Researcher: The target is a DUF3060 domain-containing protein from Mycobacteriaceae, or one domain of it: MPPGSTFSVSGTHKQVAVYCDECSVNVSGVSNTVEILGNCDTLTVSGVENAVTVDTAVKIGVSGFDNRVTYHSGEPDVSKSGNNNTVQQG

The starting binder is a nanobody, numbered sequentially along its chain: QVQLVESGGGVVQPGRSLRLSCAASGFTSDPFAMGWYRQAPGKQRELVARIIIRIGKINYADSVKGRFTISRDNSKNTMYLQMNSLKPEDTAVYYCAAWEPVSRGLLQTHWGQGTQVTVSS

Predicted structure:
């Protein structure tokens, strides 16, 4: 995904891997598993029980319920709301 | 179809080295990226190292930077992980992974079966 573009995942039980070069990624829906290779500008996760990993991100926003976000390195600006959402380095 | 076969795992003392290999076959075109993940008992699988082959970008987990080196032999379709200065916390099953391009930035992920690395006195 080129710089400035947006990639969206929605639906239920999808498994997606994507390359991001300063793109934005939106994940919504239920029980989706998303792996983002590369550098994401803005990662937004909403919905329920989504699992998202990213190499690096500038901003990470999580809302909804039981979502889990992992970034591999860097110092993203993290915003969390909703219930039982997790953002951690791993 | 696509097969990833890890080798080189074993039991070693702290401070020693191991070299893991991942032999890849069955790809219809070159993979977009290849890498290593690991999973210790009771923990989630975590990225160790990945190379994005087309652009030559390499990512390492902070916990292994300076100690582990990922490399690839294009002529042999083989990826390596050189693991130096091993610590007990490096004990895990190590998995080879490859990302095959599908369309417009989308990737298909393939996993190996894993090789055990144990670092103990």
């Amino acid at each position: 995904m080129p710089p400035g573009s947006t990639f969206s995942v929605s639906g239920t039980h999808k498994q997606v891997a994507v390359y991001c070069d300063e793109c934005s990624v939106n994940v919504s829906g239920v029980s989706n598993t998303v792996e983002i290779l590369g550098n994401c500008d803005t990662l937004t996760v909403s919905g329920v029980e989504n699992a998202v990993t990213v190499d690096t991100a500038v901003k990470i926003g999580v809302s909804g319920f039981d979502n889990r976000v992992t970034y591999h390195s860097g110092e993203p600006d993290v915003s969390k709301s909703g219930n039982n959402n997790t953002v951690q380095q791993g | 179809q696509v097969q990833l076969v890890e080798s080189g795992g074993g039991v070693v003392q702290p401070g020693r080295s191991l070299r893991l290999s991942c032999a890849a076959s069955g790809f219809t075109s070159d993979p977009f990226a290849m890498g290593w993940y690991r999973q210790a008992p009771g923990k989630q699988r975590e990225l160790v190292a990945r190379i994005i082959i087309r652009i030559g970008k390499i990512n390492y987990a902070d916990s292994v930077k300076g100690r582990f080196t990922i490399s690839r032999d294009n002529s042999k379709n083989t990826m390596y992980l050189q693991m130096n200065s091993l610590k007990p916390e490096d004990t895990a099953v190590y998995y080879c992974a490859a990302w095959e391009p599908v369309s417009r930035g989308l990737l298909q992920t393939h996993w190996g079966q894993g090789t055990q690395v144990t670092v103990s006195s």

Where does it sit?

Modeller: On a face made mostly of strands, including the target's A17, Y19 and L37 and its acidic E35 and D55. All structures and binding effects here are computed, not measured. Each variant is compared with the template, the best design so far.

Researcher: Would the binder variant I52F outcompete the starting template?

Modeller: Yes, it is predicted to, and it becomes the template. In CDR2, isoleucine rests against target Y19, while phenylalanine also reaches L37, plausibly burying more hydrophobic surface.

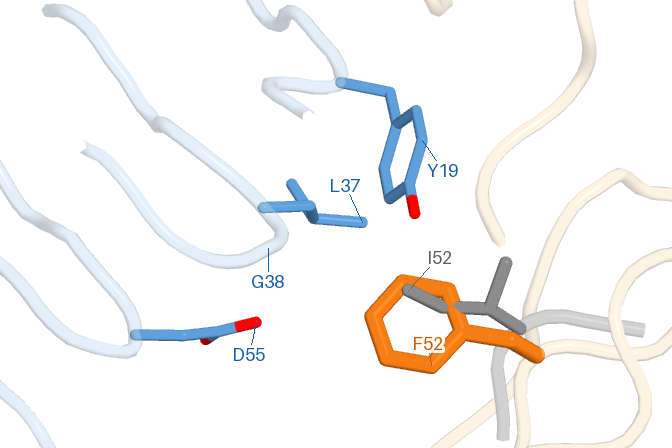
I52F near target Y19 and L37, with the old side chain gray, the new one orange and target residues blue. The close-ups each come from a single predicted structure, whose polar contacts are dashed; a bond that most other predictions lack is treated as absent in the text.

Researcher: Is W99F/E100T/S103R beneficial, detrimental or neutral?

Modeller: Beneficial, by prediction, so all three CDR3 mutations carry forward. F99 gives up tryptophan's hydrogen bond to target E35, keeps the packing against E35 and L37, and adds A17. Binder positions 100 and 103 have no lasting target contact before or after, but no single mutation can take the credit.

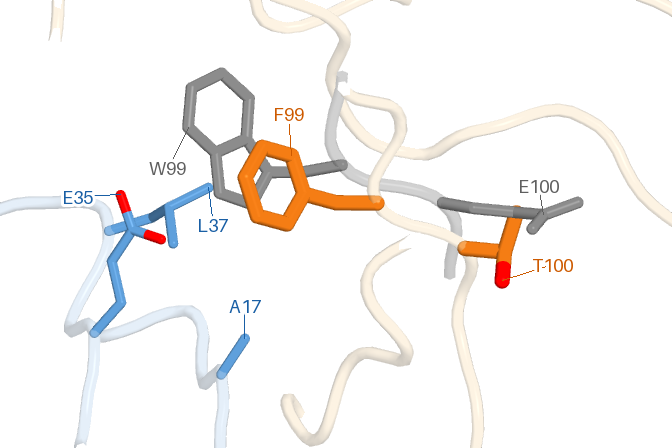
W99F/E100T with target A17, E35 and L37.

Researcher: Is G105L likely to gain or lose affinity?

Modeller: It is predicted to lose affinity and is dropped. This CDR3 position keeps its backbone hydrogen bond to target Y19, but binder L107 stops packing against that tyrosine. Glycine may allow a loop shape that leucine strains.

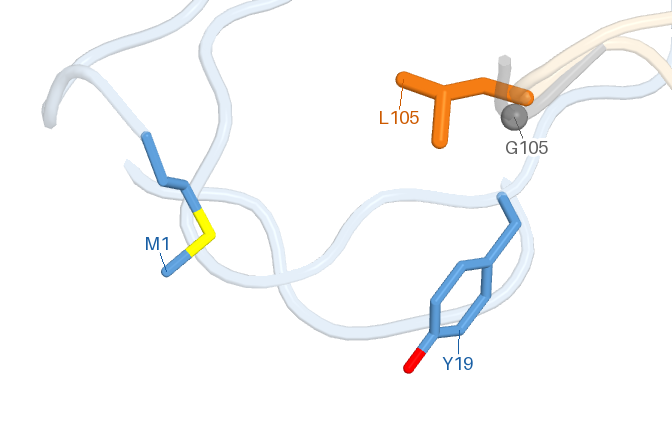
G105L with target M1 and Y19.

Researcher: Would R50W/I55L/F99Y outcompete the template?

Modeller: No, it is expected to lose heavily, and no reliable binding arrangement emerges. In the template, CDR2's R50 forms salt bridges with target E35 and D55, binder I55 grazes target Y19, and binder F99 lies against E35. Losing the positive charge is a plausible cause, though the mutations are not separated.

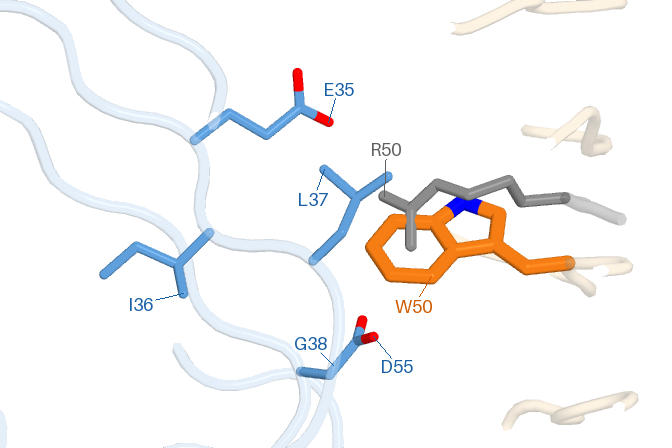
R50W with target E35, L37 and D55.

Researcher: Which label fits F52W/L106M/T109Y: beneficial, detrimental or neutral?

Modeller: Strongly detrimental in the prediction. W52 still meets target Y19 and L37, and CDR3's M106 still meets target F7. Where T109 only brushed target A17, tyrosine spreads across Q15, V16, A17 and E35. These contacts do not explain the loss.

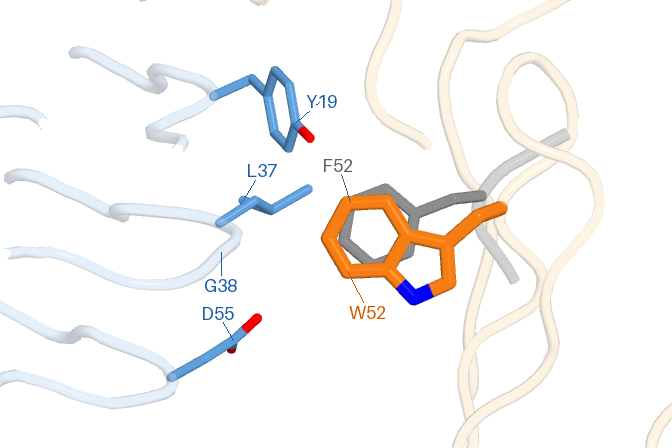
F52W with target Y19 and L37.

Researcher: Should F32L/P101T gain or lose affinity?

Modeller: Likely neither; predicted affinity holds, and the template stays. Leucine in CDR1 takes over phenylalanine's packing against target Y19, suggesting a ring is optional there. CDR3 position 101 makes no steady contact either way.

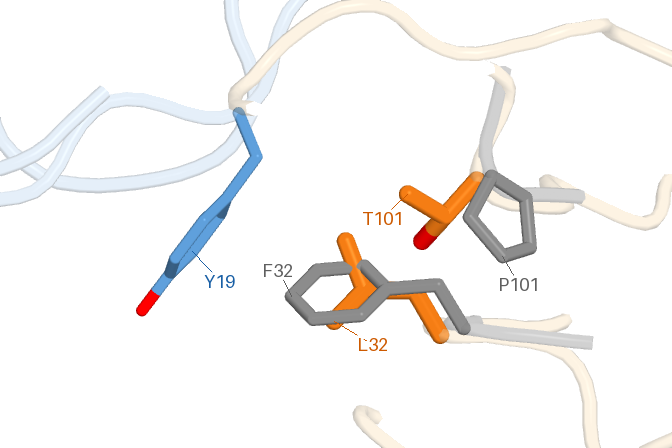
F32L/P101T with target Y19.

Researcher: Would L106F beat the template?

Modeller: Plausibly not; they are modelled as evenly matched, so L106 stays. Leucine touches target F7, and phenylalanine adds V16 and V18. Binder L107 meanwhile loses its packing against target Y19, which may offset the additions.

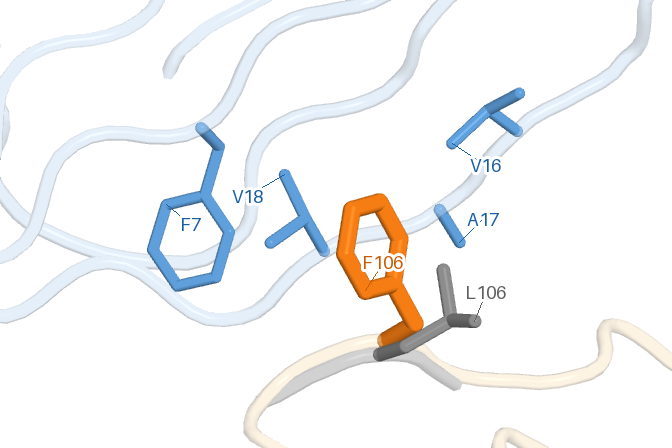
L106F with target F7, V16 and V18.

Researcher: How would you label R54K/V102I?

Modeller: Neutral, as computed, and it is not adopted. These conservative mutations in CDR2 and CDR3 sit where neither the old nor the new residues consistently engage the target.

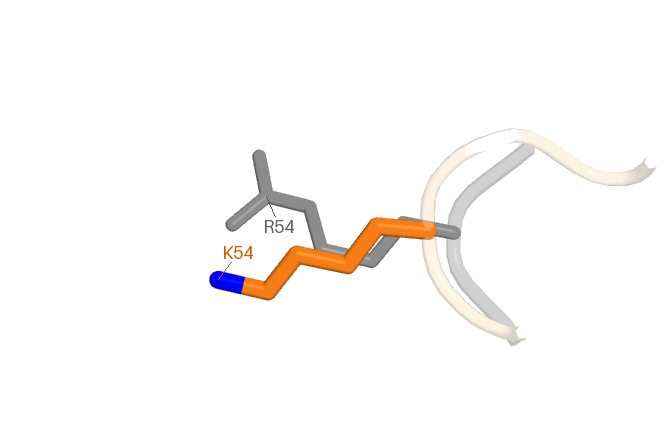
R54K, with no target residue close enough to draw.

Researcher: Does F99I/R104L/G105L look likely to gain or lose affinity?

Modeller: A large loss is predicted, with no dependable complex to inspect. The variant removes the ring lying on target A17, E35 and L37, along with an arginine that skims target M1 and P2. It also includes G105L, already unfavorable alone, so the blame may be shared.

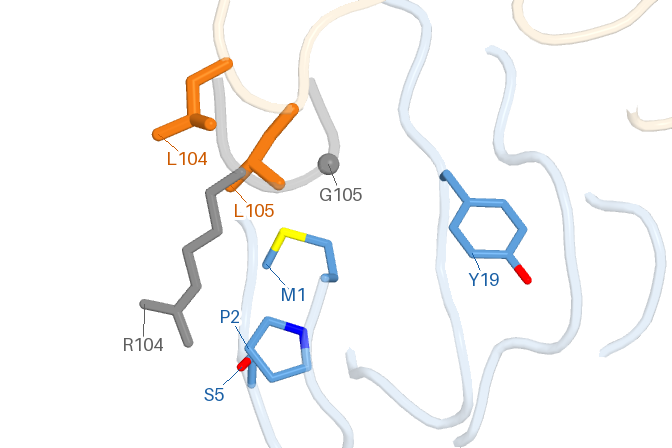
R104L/G105L with target M1, P2, S5 and Y19.

Researcher: Would F99L/L107F outcompete the template?

Modeller: No, it is predicted to fall far behind. L99 loses the packing against target E35. F107, also in CDR3, keeps its backbone hydrogen bond to target A17 and its packing on A17 and Y19, but loses V18 and L37. Swapping the two shapes apparently spoils the fit.

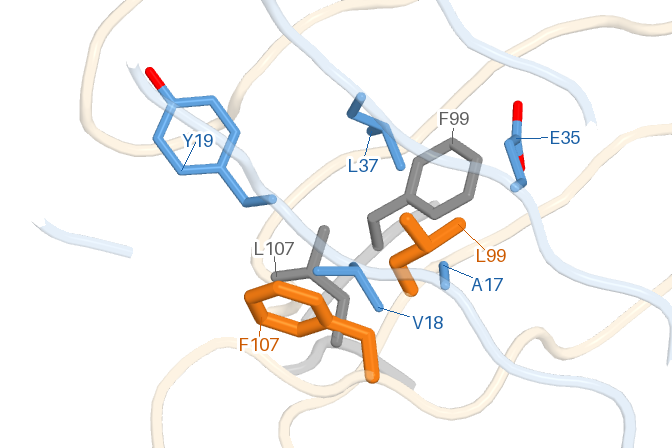
F99L/L107F with target A17, V18, Y19, E35 and L37.

Researcher: Is L107I beneficial, detrimental or neutral?

Modeller: Markedly detrimental, by prediction. Isoleucine retains the backbone bond to target A17 and most of the packing, but loses target Y19, while binder F99 comes off target E35. Branching closer to the backbone may fit poorly here, even with the same size and similar hydrophobicity.

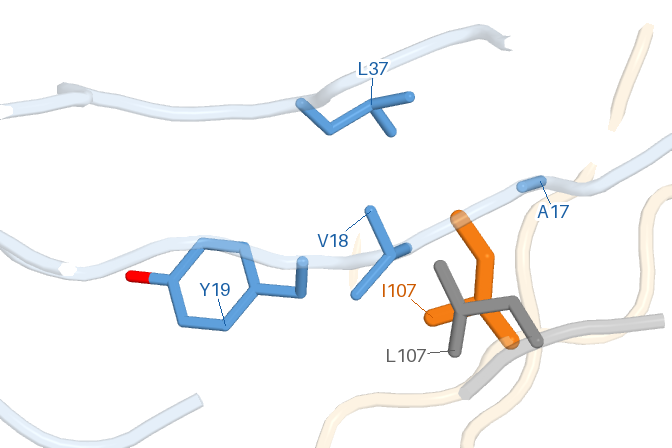
L107I with target A17, V18, Y19 and L37.

Researcher: Is R50V likely to gain or lose affinity?

Modeller: It is expected to lose a great deal, and the binder can no longer be placed with confidence. Arginine pairs with target E35 and D55 and lies against L37. Short, uncharged valine cannot form those salt bridges, which probably explains why this mutation alone costs so much.

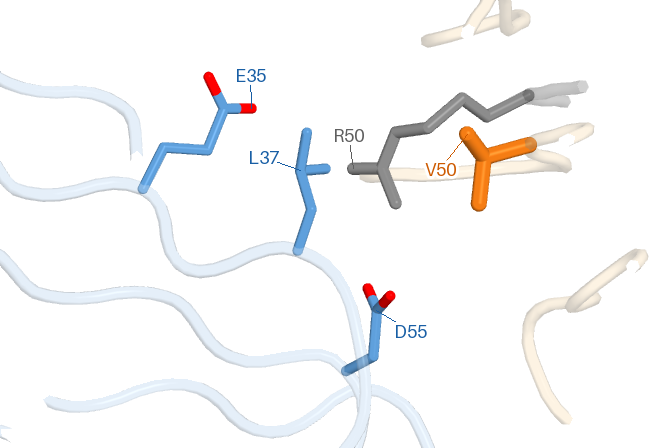
R50V with target E35, L37 and D55.

Researcher: Would F52I/P101R/R104P outcompete the template?

Modeller: Plausibly not; the predictions put them level, so the template is unchanged. Returning to I52 gives up target L37, position 101 stays unengaged, and P104 only grazes target M1. The contacts do not explain why undoing I52F is tolerated here; the other mutations might compensate.

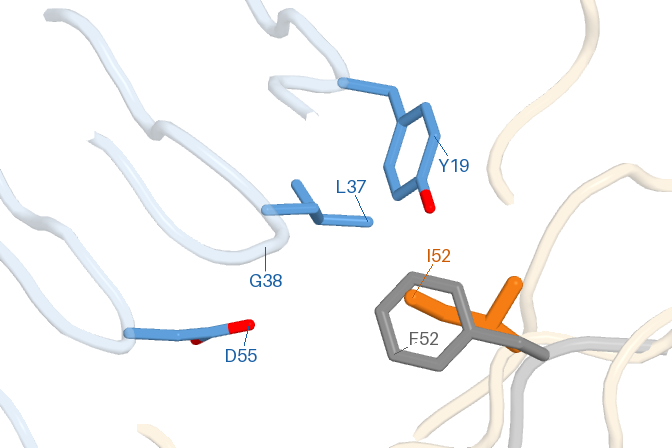
F52I with target Y19 and L37.

Researcher: What label does F32L/R50Y/F99Y get?

Modeller: Severely detrimental, as modelled. L32 still meets target Y19, Y50 hydrogen-bonds to target D55, and Y99 trades packing against target E35 for a hydrogen bond. Both salt bridges are gone, and neutral hydrogen bonds seem a poor substitute.

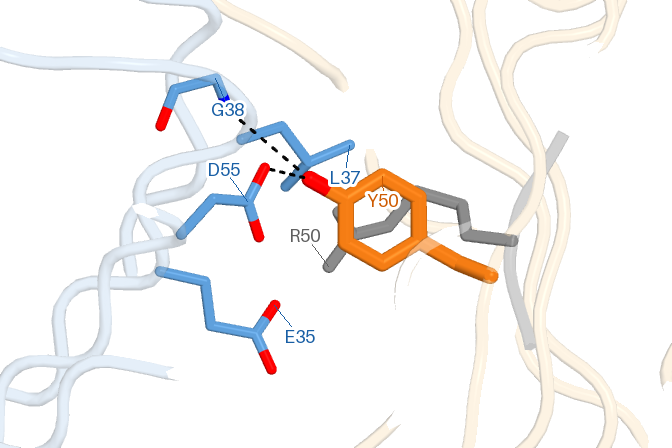
R50Y with target E35, L37 and D55.

Researcher: Should D30E/F32L gain or lose affinity?

Modeller: It is predicted to gain affinity, and both CDR1 mutations join the template. Position 30 has no steady contact with either side chain, and position 32 keeps target Y19, so the contacts leave the gain unexplained. F32L was neutral alongside P101T, which hints at a role for D30E without isolating it.

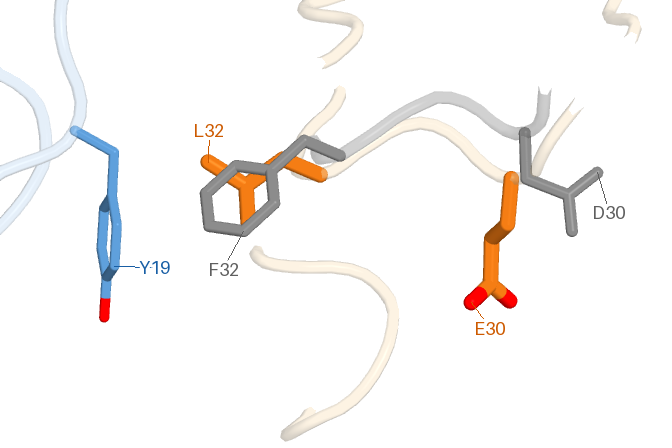
D30E/F32L with target Y19.

Researcher: Would R104P outcompete this template?

Modeller: Probably not; they are computed to be about equal, and R104 stays. Arginine just brushes target M1, and proline does little more with M1 and F7, as suits a position at the interface's edge.

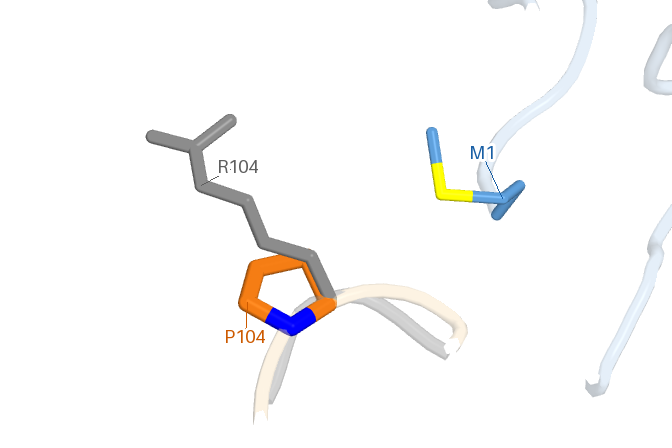
R104P with target M1.

Researcher: Is S29F beneficial, detrimental or neutral?

Modeller: Neutral in the prediction, so serine remains. Neither residue at this CDR1 position settles against the target, leaving the added ring without an evident partner.

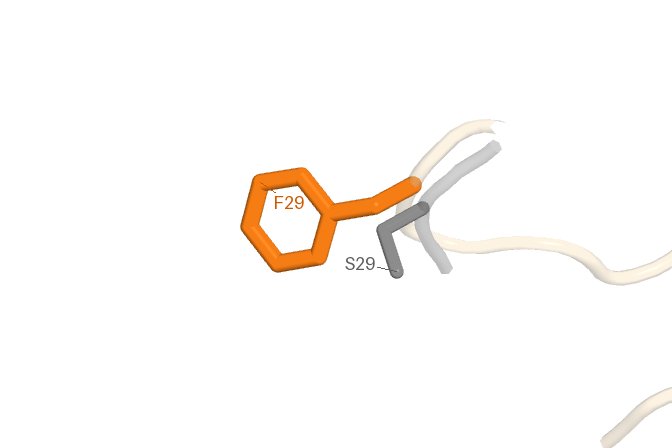
S29F, with no target residue near enough to show.

Researcher: Is R50N/G105A likely to gain or lose affinity?

Modeller: A steep loss is predicted. A105 keeps the backbone bond to target Y19 and adds packing against M1 and F7. N50 hydrogen-bonds to target D55, as does binder N59, but the salt bridges and arginine's contact with target L37 disappear. That is the likelier cause, though alanine's own effect is unknown.

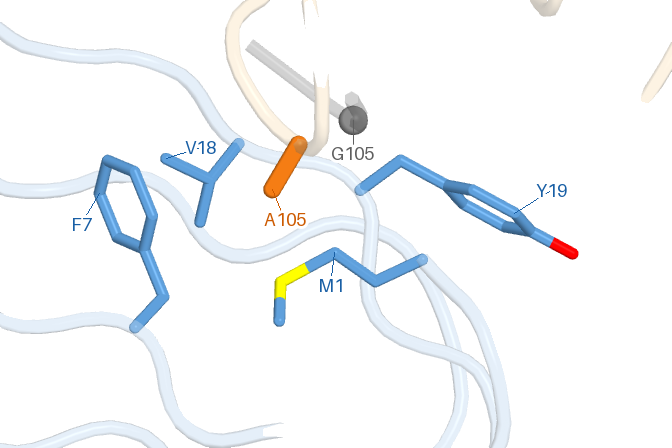
G105A with target M1, F7, V18 and Y19.

Researcher: Which design comes out best overall?

Modeller: The one carrying D30E/F32L/I52F/W99F/E100T/S103R, predicted to be far better than the start, with a confidently modelled interface: QVQLVESGGGVVQPGRSLRLSCAASGFTSEPLAMGWYRQAPGKQRELVARIFIRIGKINYADSVKGRFTISRDNSKNTMYLQMNSLKPEDTAVYYCAAFTPVRRGLLQTHWGQGTQVTVSS

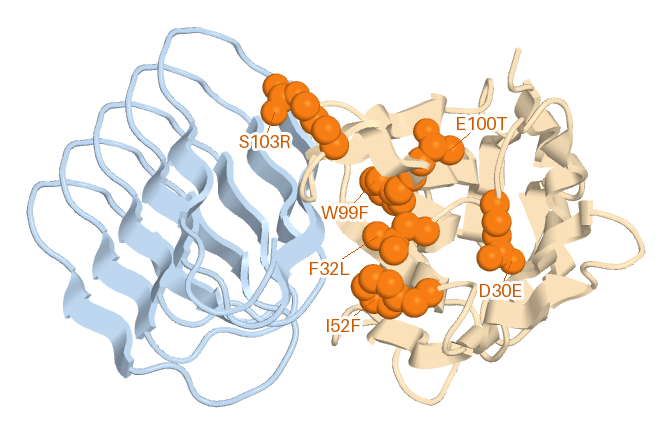
The final complex, with the target pale blue, the binder pale orange and side chains that differ from the start as orange spheres.

Researcher: What does this target want from a binder?

Modeller: The predictions favor arginine at binder position 50, bridging target E35 and D55; every variant replacing it fares far worse. They also favor CDR3 backbone bonds from G105 to target Y19 and from L107 to target A17, with leucine's side chain covering A17, V18, Y19 and L37.

Around these, the preferred design has phenylalanine at 99 and 52, both against target L37, and leucine at 32 against target Y19, though isoleucine at 52 is tolerated in one combination. Framework Y37, Q44, L47 and D62 meet target E35, R68, H72 and G90 respectively, but their alternatives are untested.

The predictions argue against removing the charge at 50, putting leucine at 105 or reshaping 107. They also caution against adding bulk just to make more contacts, since a larger footprint does not reliably give a better design.